The target is an XRE family transcriptional regulator from Planctomycetota.

Target sequence: MDNMNLTQSLKAAAKRSGLSMLAISKATGLNYQTVHGFLKGERDIALSSAVKLADVLDLELRPKASKASKAAGTSKKGGR

Starting antibody Fv, with heavy and light chains each numbered sequentially: VH: EVQLLESGGGLVQPGGSLRLSCAASGFGVSDARMSWVRQAPGKGLEWVSAITRLLGVKYYADSVKGRFTISRDNSKNTLYLQMNSLRAEDTAVYYCAKRTSYDDYWGQGTLVTVSS VL: DIQMTQSPSSLSASVGDRVTITCRASQSIDRALNWYQQKPGKAPKLLIYAADSLESGVPSRFSGSGSGTDFTLTISSLQPEDFATYYCQQTYNPKKYTFGQGTKVEIK

Backbone model:
Amino acid sequence: MDNMNLTQSLKAAAKRSGLSMLAISKATGLNYQTVHGFLKGERDIALSSAVKLADVLDLELRPKASKASKAAGTSKKGGR
Amino acid sequence: EVQLLESGGGLVQPGGSLRLSCAASGFGVSDARMSWVRQAPGKGLEWVSAITRLLGVKYYADSVKGRFTISRDNSKNTLYLQMNSLRAEDTAVYYCAKRTSYDDYWGQGTLVTVSS
Amino acid sequence: DIQMTQSPSSLSASVGDRVTITCRASQSIDRALNWYQQKPGKAPKLLIYAADSLESGVPSRFSGSGSGTDFTLTISSLQPEDFATYYCQQTYNPKKYTFGQGTKVEIK
């Protein structure tokens, strides 16, 4: 089943944060084009940049998505 | 399941020191941004301090900067708040909180009373 | 620092009422705004994140809206368990989160 990779996890964390890409750029000190390209899936980033993103976005990786949400097509987080 | 349990609160005189502990279970204390938030009796919530997950960067509210130190000990899976030079206005219930890209958990709090 | 101002500071309402609480930031915070509920003697509980997204396990009668500087929490039909104090929190500045002063919702 779906295990979120690092890029997918960072995209989800960005959405949950409510921050714009510009705000993320300012908070991490990363160049805007780097943040934009990475979050749009158009480019890779250095590990040191990914660490800054993860800390600003409060990243926690989950081992896998809940199978119940796939099967039921229910709410975004707690569909049981 | 995630649990956070604060301890170490109590009565202390102005100018004194106290160390709060937050024992974490169900996750590693270095797996999330950890924060301290306080609430004076009958008052609102005041964010106090945080430590980031990966880089361990420490942030403090202006009201506590230079007097309080946040830290964590992975071997004990515990977050700490060292409070020095305590003042009457530091009297509050202190909550420890876990914040991640998936969830937000809080402990039940520990009371610190600073009084002569 | 980013100041968060809630309105009203308190309100009285009856079960079934529609309740609206507002929160204004002193500068734009994008959508980096959380709403918390706190009952006496209990820790705060997250209701809404990113201005309008419902936290898992929170009843659908709660909703949030807004972006930039003006945000609203709405309870569409107040229930007995909803009498509590509500706080907004900005998370735009990772160096200093700040809370609004709170809005107490009381039984009329």
């Amino acid at each position: 089943m779906d295990n979120m990779n690092l890029t997918q996890s960072l995209k989800a964390a960005a959405k949950r944060s409510g921050l714009s890409m510009l705000a993320i750029s300012k908070a991490t000190g990363l160049n805007y084009q780097t943040v934009h390209g990475f979050l749009k899936g158009e480019r890779d980033i250095a590990l040191s940049s990914a660490v800054k993103l993860a800390d600003v976005l409060d990243l926690e990786l989950r081992p896998k998505a809940s199978k119940a949400s796939k099967a039921a097509g229910t709410s975004k987080k707690g569909g049981r | 399941e995630v649990q956070l349990l604060e301890s170490g609160g109590g009565l202390v005189q102005p100018g004194g020191s106290l160390r709060l502990s937050c024992a974490a279970s169900g996750f590693g204390v270095s797996d999330a941004r950890m924060s301290w938030v306080r609430q004076a009796p009958g008052k609102g919530l005041e964010w106090v301090s945080a430590i980031t997950r990966l880089l361990g960067v420490k942030y403090y509210a202006d009201s506590v900067k230079g007097r309080f130190t946040i830290s964590r000990d992975n071997s004990k899976n515990t977050l700490y708040l060292q409070m020095n030079s305590l003042r009457a206005e530091d009297t509050a219930v202190y909550y420890c909180a876990k914040r991640t890209s998936y969830d937000d958990y809080w402990g039940q709090g520990t009371l610190v009373t600073v009084s002569s | 620092d980013i100041q968060m101002t809630q309105s009203p500071s308190s309100l009285s309402a009856s079960v079934g009422d529609r309740v609206t609480i507002t929160c204004r930031a002193s500068q734009s915070i994008d959508r980096a705004l959380n709403w918390y509920q706190q009952k006496p003697g209990k820790a705060p509980k997250l209701l809404i994140y990113a201005a309008d997204s419902l936290e898992s396990g929170v009843p659908s009668r709660f909703s949030g809206s807004g972006s930039g500087t003006d945000f609203t929490l709405t309870i569409s039909s107040l229930q007995p368990e909803d009498f509590a104090t509500y706080y907004c929190q900005q998370t735009y500045n990772p160096k200093k989160y700040t809370f609004g002063q709170g809005t107490k919702v009381e039984i009329k």

All structures and binding effects described here are computed predictions, and none has been measured.

## Heavy Thr100Ile/Tyr102Leu

With heavy Thr100Ile/Tyr102Leu, predicted binding drops. Both original CDR-H3 residues rest against target Glu60, the threonine hydrogen-bonding to it and the tyrosine also reaching target Arg62. Isoleucine has no hydroxyl to keep that bond, and leucine lies against target Arg16 instead. The binder shifts, and heavy Ser101 loses its backbone bonds to target Arg16 and Asp58. Either change could be responsible.

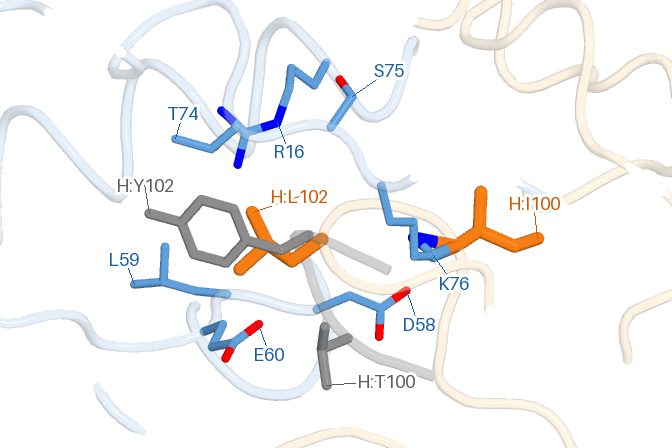
Heavy Thr100Ile/Tyr102Leu near target Arg16, Asp58 and Glu60, with old side chains in gray, new ones in orange and target residues in blue. These views use one predicted model apiece and draw its polar contacts as dashes; the discussion ignores those that don't recur across predictions.

## Heavy Tyr102Gly/light Leu54Phe

Introducing heavy Tyr102Gly/light Leu54Phe decreases the modelled affinity. Glycine gives up the ring's contacts with target Glu60 and Arg62, the pose moves, and heavy Thr100 loses its hydrogen bond to target Glu60. Light position 54 makes no lasting contact in either form, so the missing ring is the likelier cause.

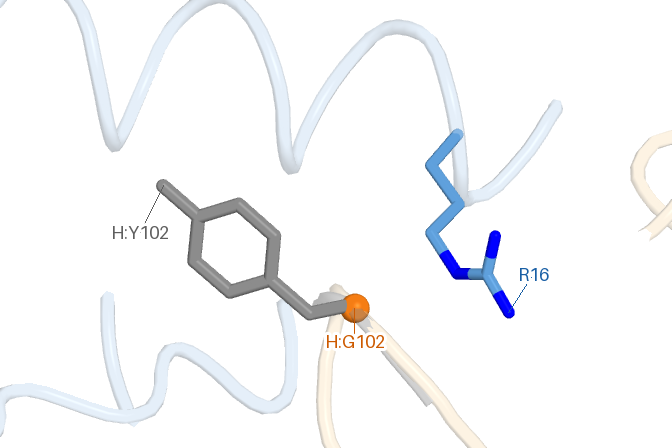
Heavy Tyr102Gly beside target Arg16, with the old binder superposed on the new pose.

## Light Tyr92Leu

Under light Tyr92Leu, the interface is expected to weaken. The CDR-L3 tyrosine lies against target Leu19 and Ala23, whereas leucine meets target Arg16 in a shifted pose. The bond from heavy Thr100 to target Glu60 also disappears. Hydrophobic character alone seems insufficient to hold this loop in place.

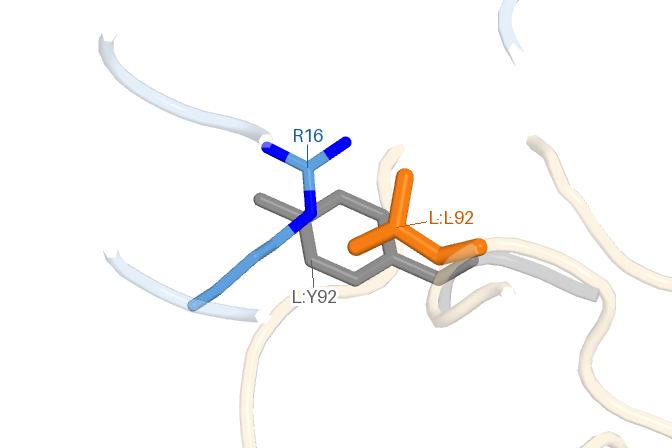
Light Tyr92Leu beside target Arg16, with the old binder superposed on the new pose.

## Heavy Val57Asn/light Tyr49Gln

With heavy Val57Asn/light Tyr49Gln, predicted binding rises. The framework tyrosine simply leans on target Arg16, but the glutamine amide hydrogen-bonds to both its side chain and its backbone. Heavy Asp103 gains a salt bridge to target Arg62, although light Ala32 loses a backbone bond to target Gly18. Heavy position 57 has no stable contact before or after, which points to the glutamine without isolating it. This variant becomes the working design.

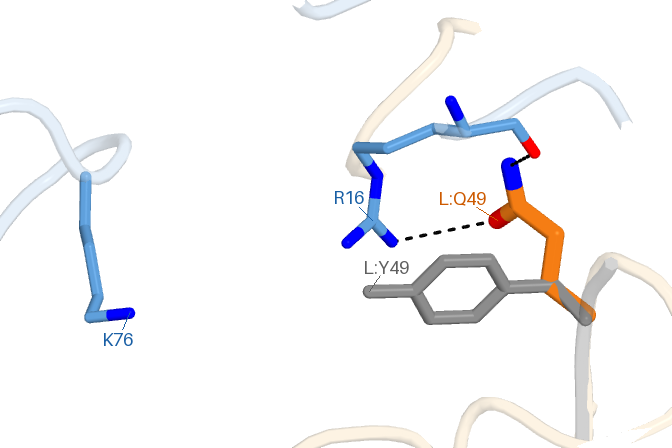
Light Tyr49Gln with target Arg16 and Lys76.

## Light Glu55Lys

Introducing light Glu55Lys leaves the computed affinity about the same. The charge reversal in CDR-L2 removes a salt bridge to target Arg16, while a shift brings heavy Arg99 against target Asp58. The bridge may contribute little, or the new contact may offset its loss. The working design keeps glutamate.

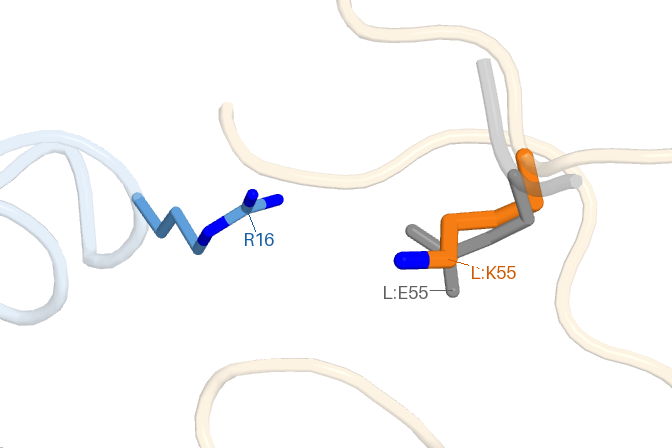
Light Glu55Lys with target Arg16.

## Heavy Arg33Glu/light Tyr92His

Under heavy Arg33Glu/light Tyr92His, the interface is predicted to become far weaker. In the working design, the CDR-H1 arginine forms a salt bridge with target Asp58, and the tyrosine covers target Leu19 and Ala23. The variant cannot be placed reliably, so its contacts are unknown. Repulsion between the new glutamate and target Asp58 is plausible, but histidine may share the blame.

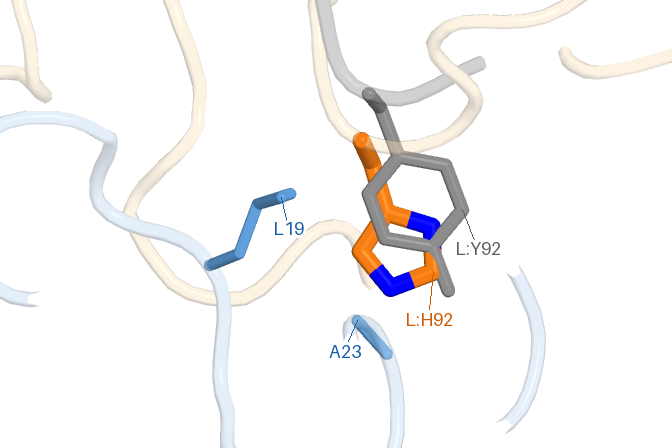
Light Tyr92His with target Leu19 and Ala23.

## Heavy Tyr102Trp/light Asp30Glu

With heavy Tyr102Trp/light Asp30Glu, modelled binding drops. Tryptophan keeps the tyrosine's contact with target Arg16 and extends to Ala12 and Arg62. In CDR-L1, glutamate preserves the hydrogen bonds to target Ser20 but fits less closely against it. The binder shifts, and heavy Arg53 loses its bond to the backbone of target Leu59. Either larger side chain may be displacing the binder.

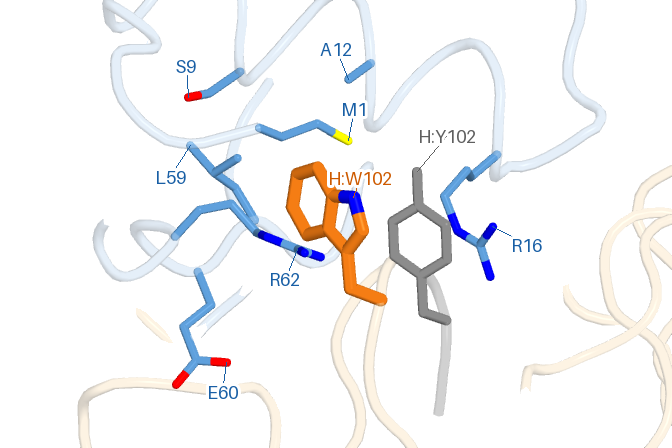
Heavy Tyr102Trp among target Ala12, Arg16, Glu60 and Arg62.

## Light Asp30Gly

Introducing light Asp30Gly decreases the predicted affinity. Aspartate hydrogen-bonds to both the backbone and the hydroxyl of target Ser20. Glycine keeps neither bond and only grazes target Gly18 as the pose moves. A polar side chain here appears to help fasten CDR-L1 to this target loop.

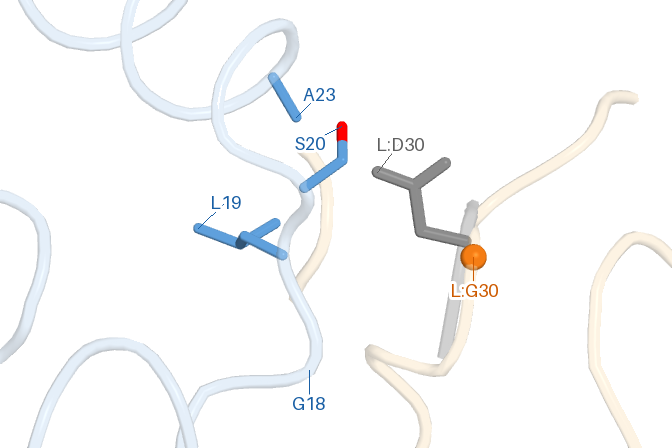
Light Asp30Gly beside target Gly18, Leu19 and Ser20.

## Heavy Ser101Gln/light Asp30Asn

Under heavy Ser101Gln/light Asp30Asn, the modelled interface becomes stronger. Glutamine retains the serine's backbone bonds to target Arg16 and Asp58, spreads its contacts from target Ala13 to Arg16, Leu59 and Glu60, and bonds to the Glu60 backbone. Asparagine, whose amide can donate a hydrogen bond, trades the bonds to target Ser20 for one to the Gly18 backbone. Light Ala32 regains its bond to target Gly18, and light Tyr92 bonds to target Ser20. Either change may supply the gain, and both enter the working design.

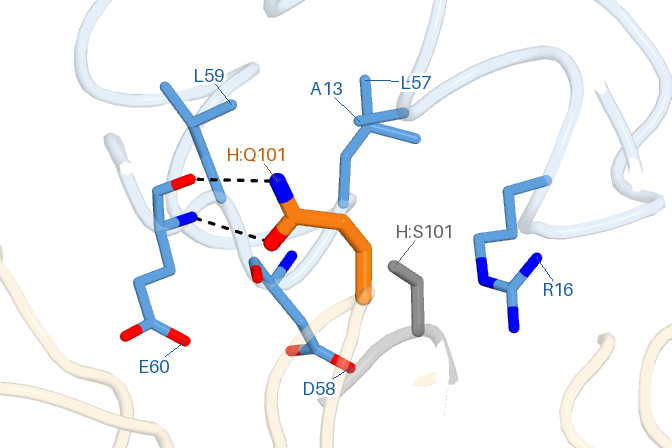
Heavy Ser101Gln among target Ala13, Arg16, Asp58, Leu59 and Glu60.

## Heavy Tyr102Asp

With heavy Tyr102Asp, computed binding drops. Aspartate exchanges the ring's contact with target Arg62 for a salt bridge to target Arg16 and a bond to the Gly78 backbone. Meanwhile, heavy Gln101 loses its contact with target Leu59 and its bond to Glu60, and heavy Arg53 releases the target Leu59 backbone. The new charge pair apparently cannot repay those losses.

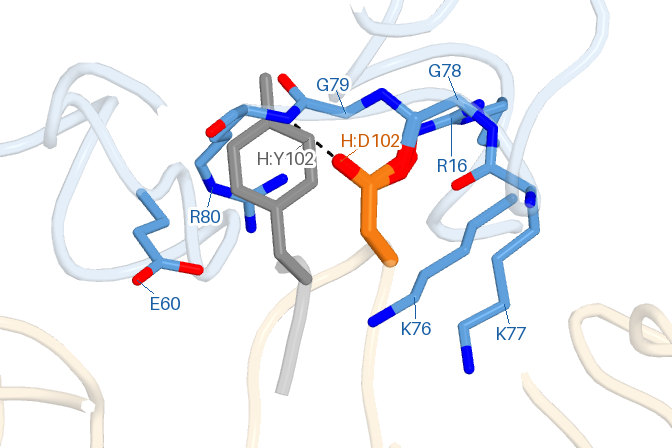
Heavy Tyr102Asp with target Arg16, Glu60 and Gly78.

## Light Lys95Leu/Tyr97Arg

Introducing light Lys95Leu/Tyr97Arg greatly decreases the expected affinity. Originally, the CDR-L3 lysine rests on target Ala27 and the tyrosine just brushes target Asp58. In the variant, leucine meets target Leu19 and arginine forms a salt bridge with target Asp58, but the binder docks differently. These chemically sensible pairings probably come at the expense of a better overall arrangement.

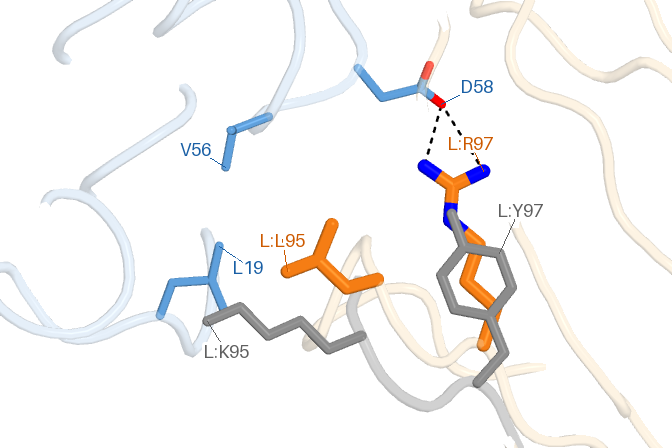
Light Lys95Leu/Tyr97Arg with target Leu19, Val56 and Asp58, the old binder superposed on the new pose.

## Light Asn30Ser/Ala32Thr

Under light Asn30Ser/Ala32Thr, the interface is predicted to weaken sharply. Serine keeps the bond to target Gly18 but loses contact with Ser20. Threonine presses against target Gly18 and Leu19 without the alanine's backbone bond. In the shifted pose, light Gln49 loses its bond to the target Arg16 backbone, and light Tyr92 its bond to target Ser20. The branched threonine may crowd this close backbone approach, though its effect is not isolated.

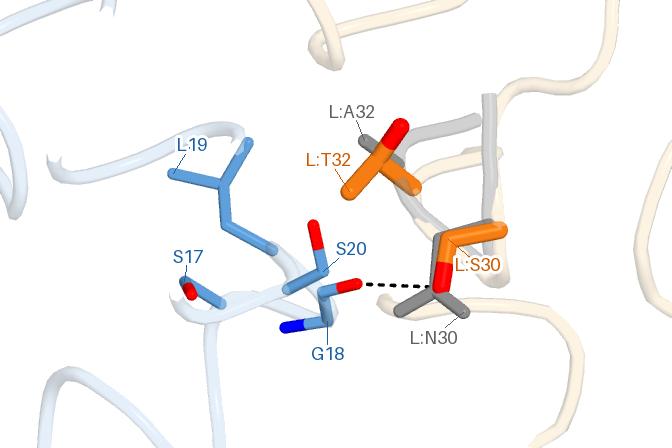
Light Asn30Ser/Ala32Thr along target Ser17, Gly18, Leu19 and Ser20.

## Heavy Leu55Met/light Arg31Thr

With heavy Leu55Met/light Arg31Thr, predicted binding falls. Methionine reproduces the leucine's contacts with target Val51, Lys52 and Asp55. Threonine keeps the backbone pairing with target Gly18, but loses the arginine's close fit there and its bond to the target Lys15 backbone, and the pose moves. The shorter reach at light position 31 is the more evident explanation.

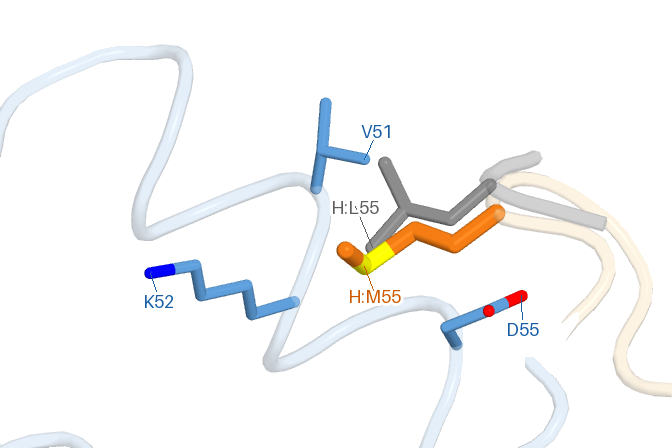
Heavy Leu55Met against target Val51, Lys52 and Asp55.

## Light Tyr92Glu

Introducing light Tyr92Glu increases the modelled affinity. Glutamate gives up the ring's contact with target Leu19, keeps the Ala23 contact and the bond to the Ser20 hydroxyl, and adds a bond to the Ser20 backbone. Light Asn30 and Ala32 now settle against target Leu19. A carboxylate can accept hydrogen bonds from both a hydroxyl and a backbone NH, which may explain why it helps where leucine does not. The change joins the working design.

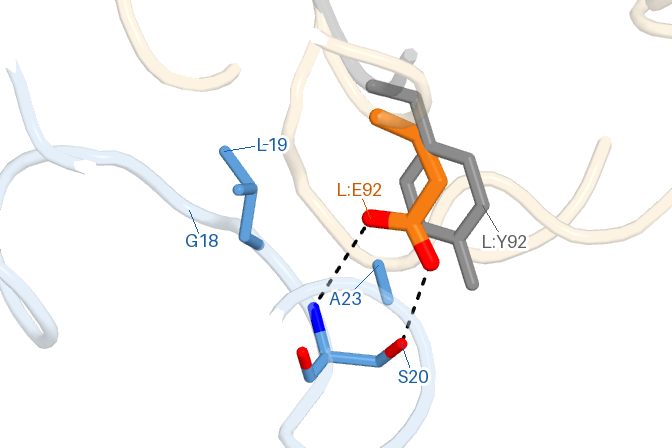
Light Tyr92Glu beside target Leu19, Ser20 and Ala23.

## Heavy Leu54Glu/Leu55Val

Under heavy Leu54Glu/Leu55Val, the computed interface becomes far weaker. Both CDR-H2 leucines cover Val51 on a target helix and bond through their backbones to target Asp55. The variant shifts and loses these interactions, with valine still against target Asp55 and glutamate scarcely reaching it. Lost hydrophobic cover and an acid placed near another acid probably both contribute.

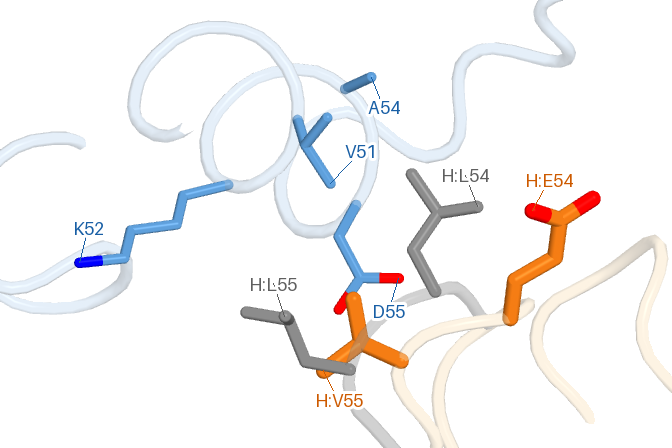
Heavy Leu54Glu/Leu55Val with target Val51, Lys52 and Asp55.

## Heavy Arg99His/Gln101Tyr

With heavy Arg99His/Gln101Tyr, predicted binding drops steeply. The arginine only skims target Asp58, whereas the glutamine nestles among target Ala13, Arg16 and Leu59. A rigid ring may not fit that space, but the variant has no dependable pose, so its contacts cannot settle the cause.

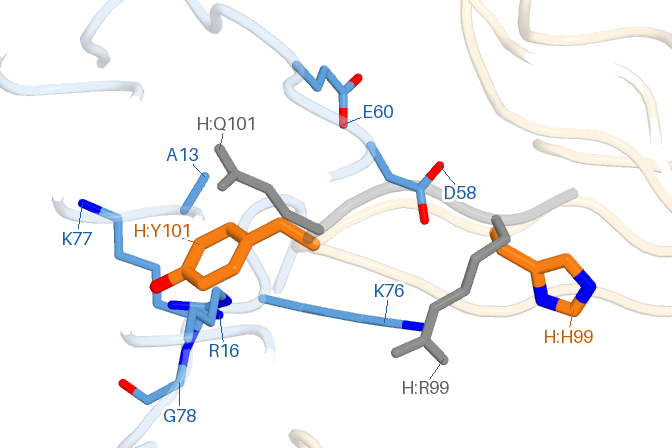
Heavy Arg99His/Gln101Tyr superposed on the earlier design's pose, near target Ala13, Arg16, Asp58 and Glu60.

## Heavy Tyr102Phe/Asp104Glu

Introducing heavy Tyr102Phe/Asp104Glu leaves the expected affinity essentially unchanged. Phenylalanine meets target Arg16, Glu60 and Arg62 just as tyrosine does, and neither acid at heavy position 104 makes a persistent contact. The ring therefore seems to matter more than its hydroxyl. Neither change is carried forward.

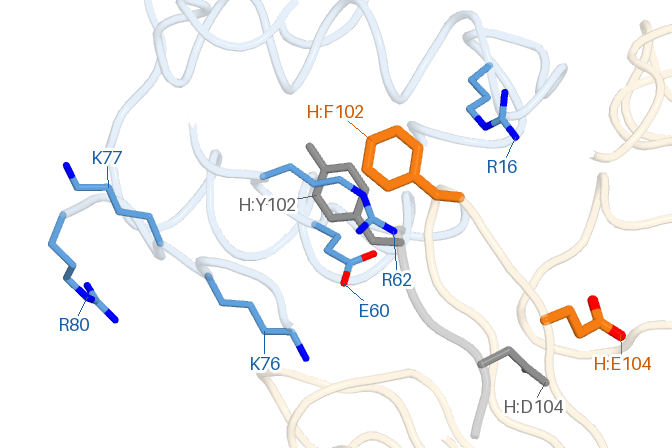
Heavy Tyr102Phe/Asp104Glu with target Arg16, Glu60 and Arg62.

## What the target asks of a binder

The best design overall carries heavy Val57Asn/Ser101Gln and light Asp30Asn/Tyr49Gln/Tyr92Glu. It is predicted to bind far better than the starting antibody, through a confidently modelled interface.

Final sequence: VH: EVQLLESGGGLVQPGGSLRLSCAASGFGVSDARMSWVRQAPGKGLEWVSAITRLLGNKYYADSVKGRFTISRDNSKNTLYLQMNSLRAEDTAVYYCAKRTQYDDYWGQGTLVTVSS VL: DIQMTQSPSSLSASVGDRVTITCRASQSINRALNWYQQKPGKAPKLLIQAADSLESGVPSRFSGSGSGTDFTLTISSLQPEDFATYYCQQTENPKKYTFGQGTKVEIK

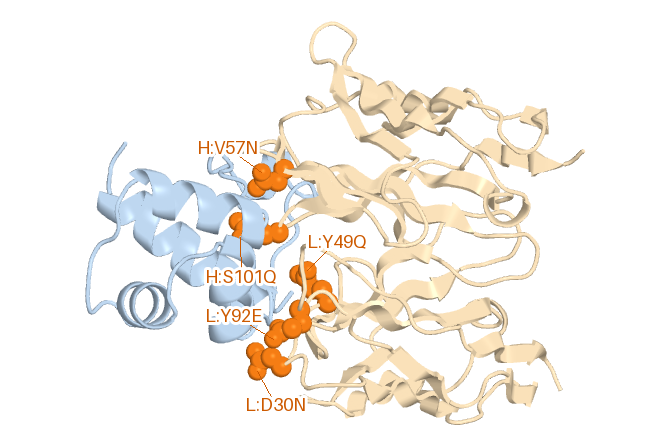
The final complex, with the target in pale blue, the binder in pale orange and side chains that differ from the start as orange spheres.

Along the target loop from Gly18 to Ser20, the predictions favor polar groups that can bond to exposed backbone. Glutamate at light position 92 is the one improvement traced to a single change. Support for light Asn30, the long Arg31, the small Ala32 and Gln49, which grips nearby target Arg16, comes from paired changes and is less certain.

On the target stretch from Val51 to Arg62, they favor hydrophobic side chains at heavy positions 54 and 55 over target Val51, hydrogen bonds from CDR-H2 to target Asp55, and a positive heavy Arg33 opposite target Asp58. In heavy CDR-H3, the favored combination is a hydroxyl at 100 for target Glu60, glutamine at 101 and a single aromatic ring at 102.

The predictions disfavor glycine at light 30, leucine at light 92 and aspartate at heavy 102. Paired changes also caution against acids at heavy 33 or 54, extra bulk at light 32, a ring at heavy 101, and light Lys95Leu/Tyr97Arg. A new salt bridge appears to be a poor trade when it disturbs the pose or the surrounding backbone hydrogen bonds.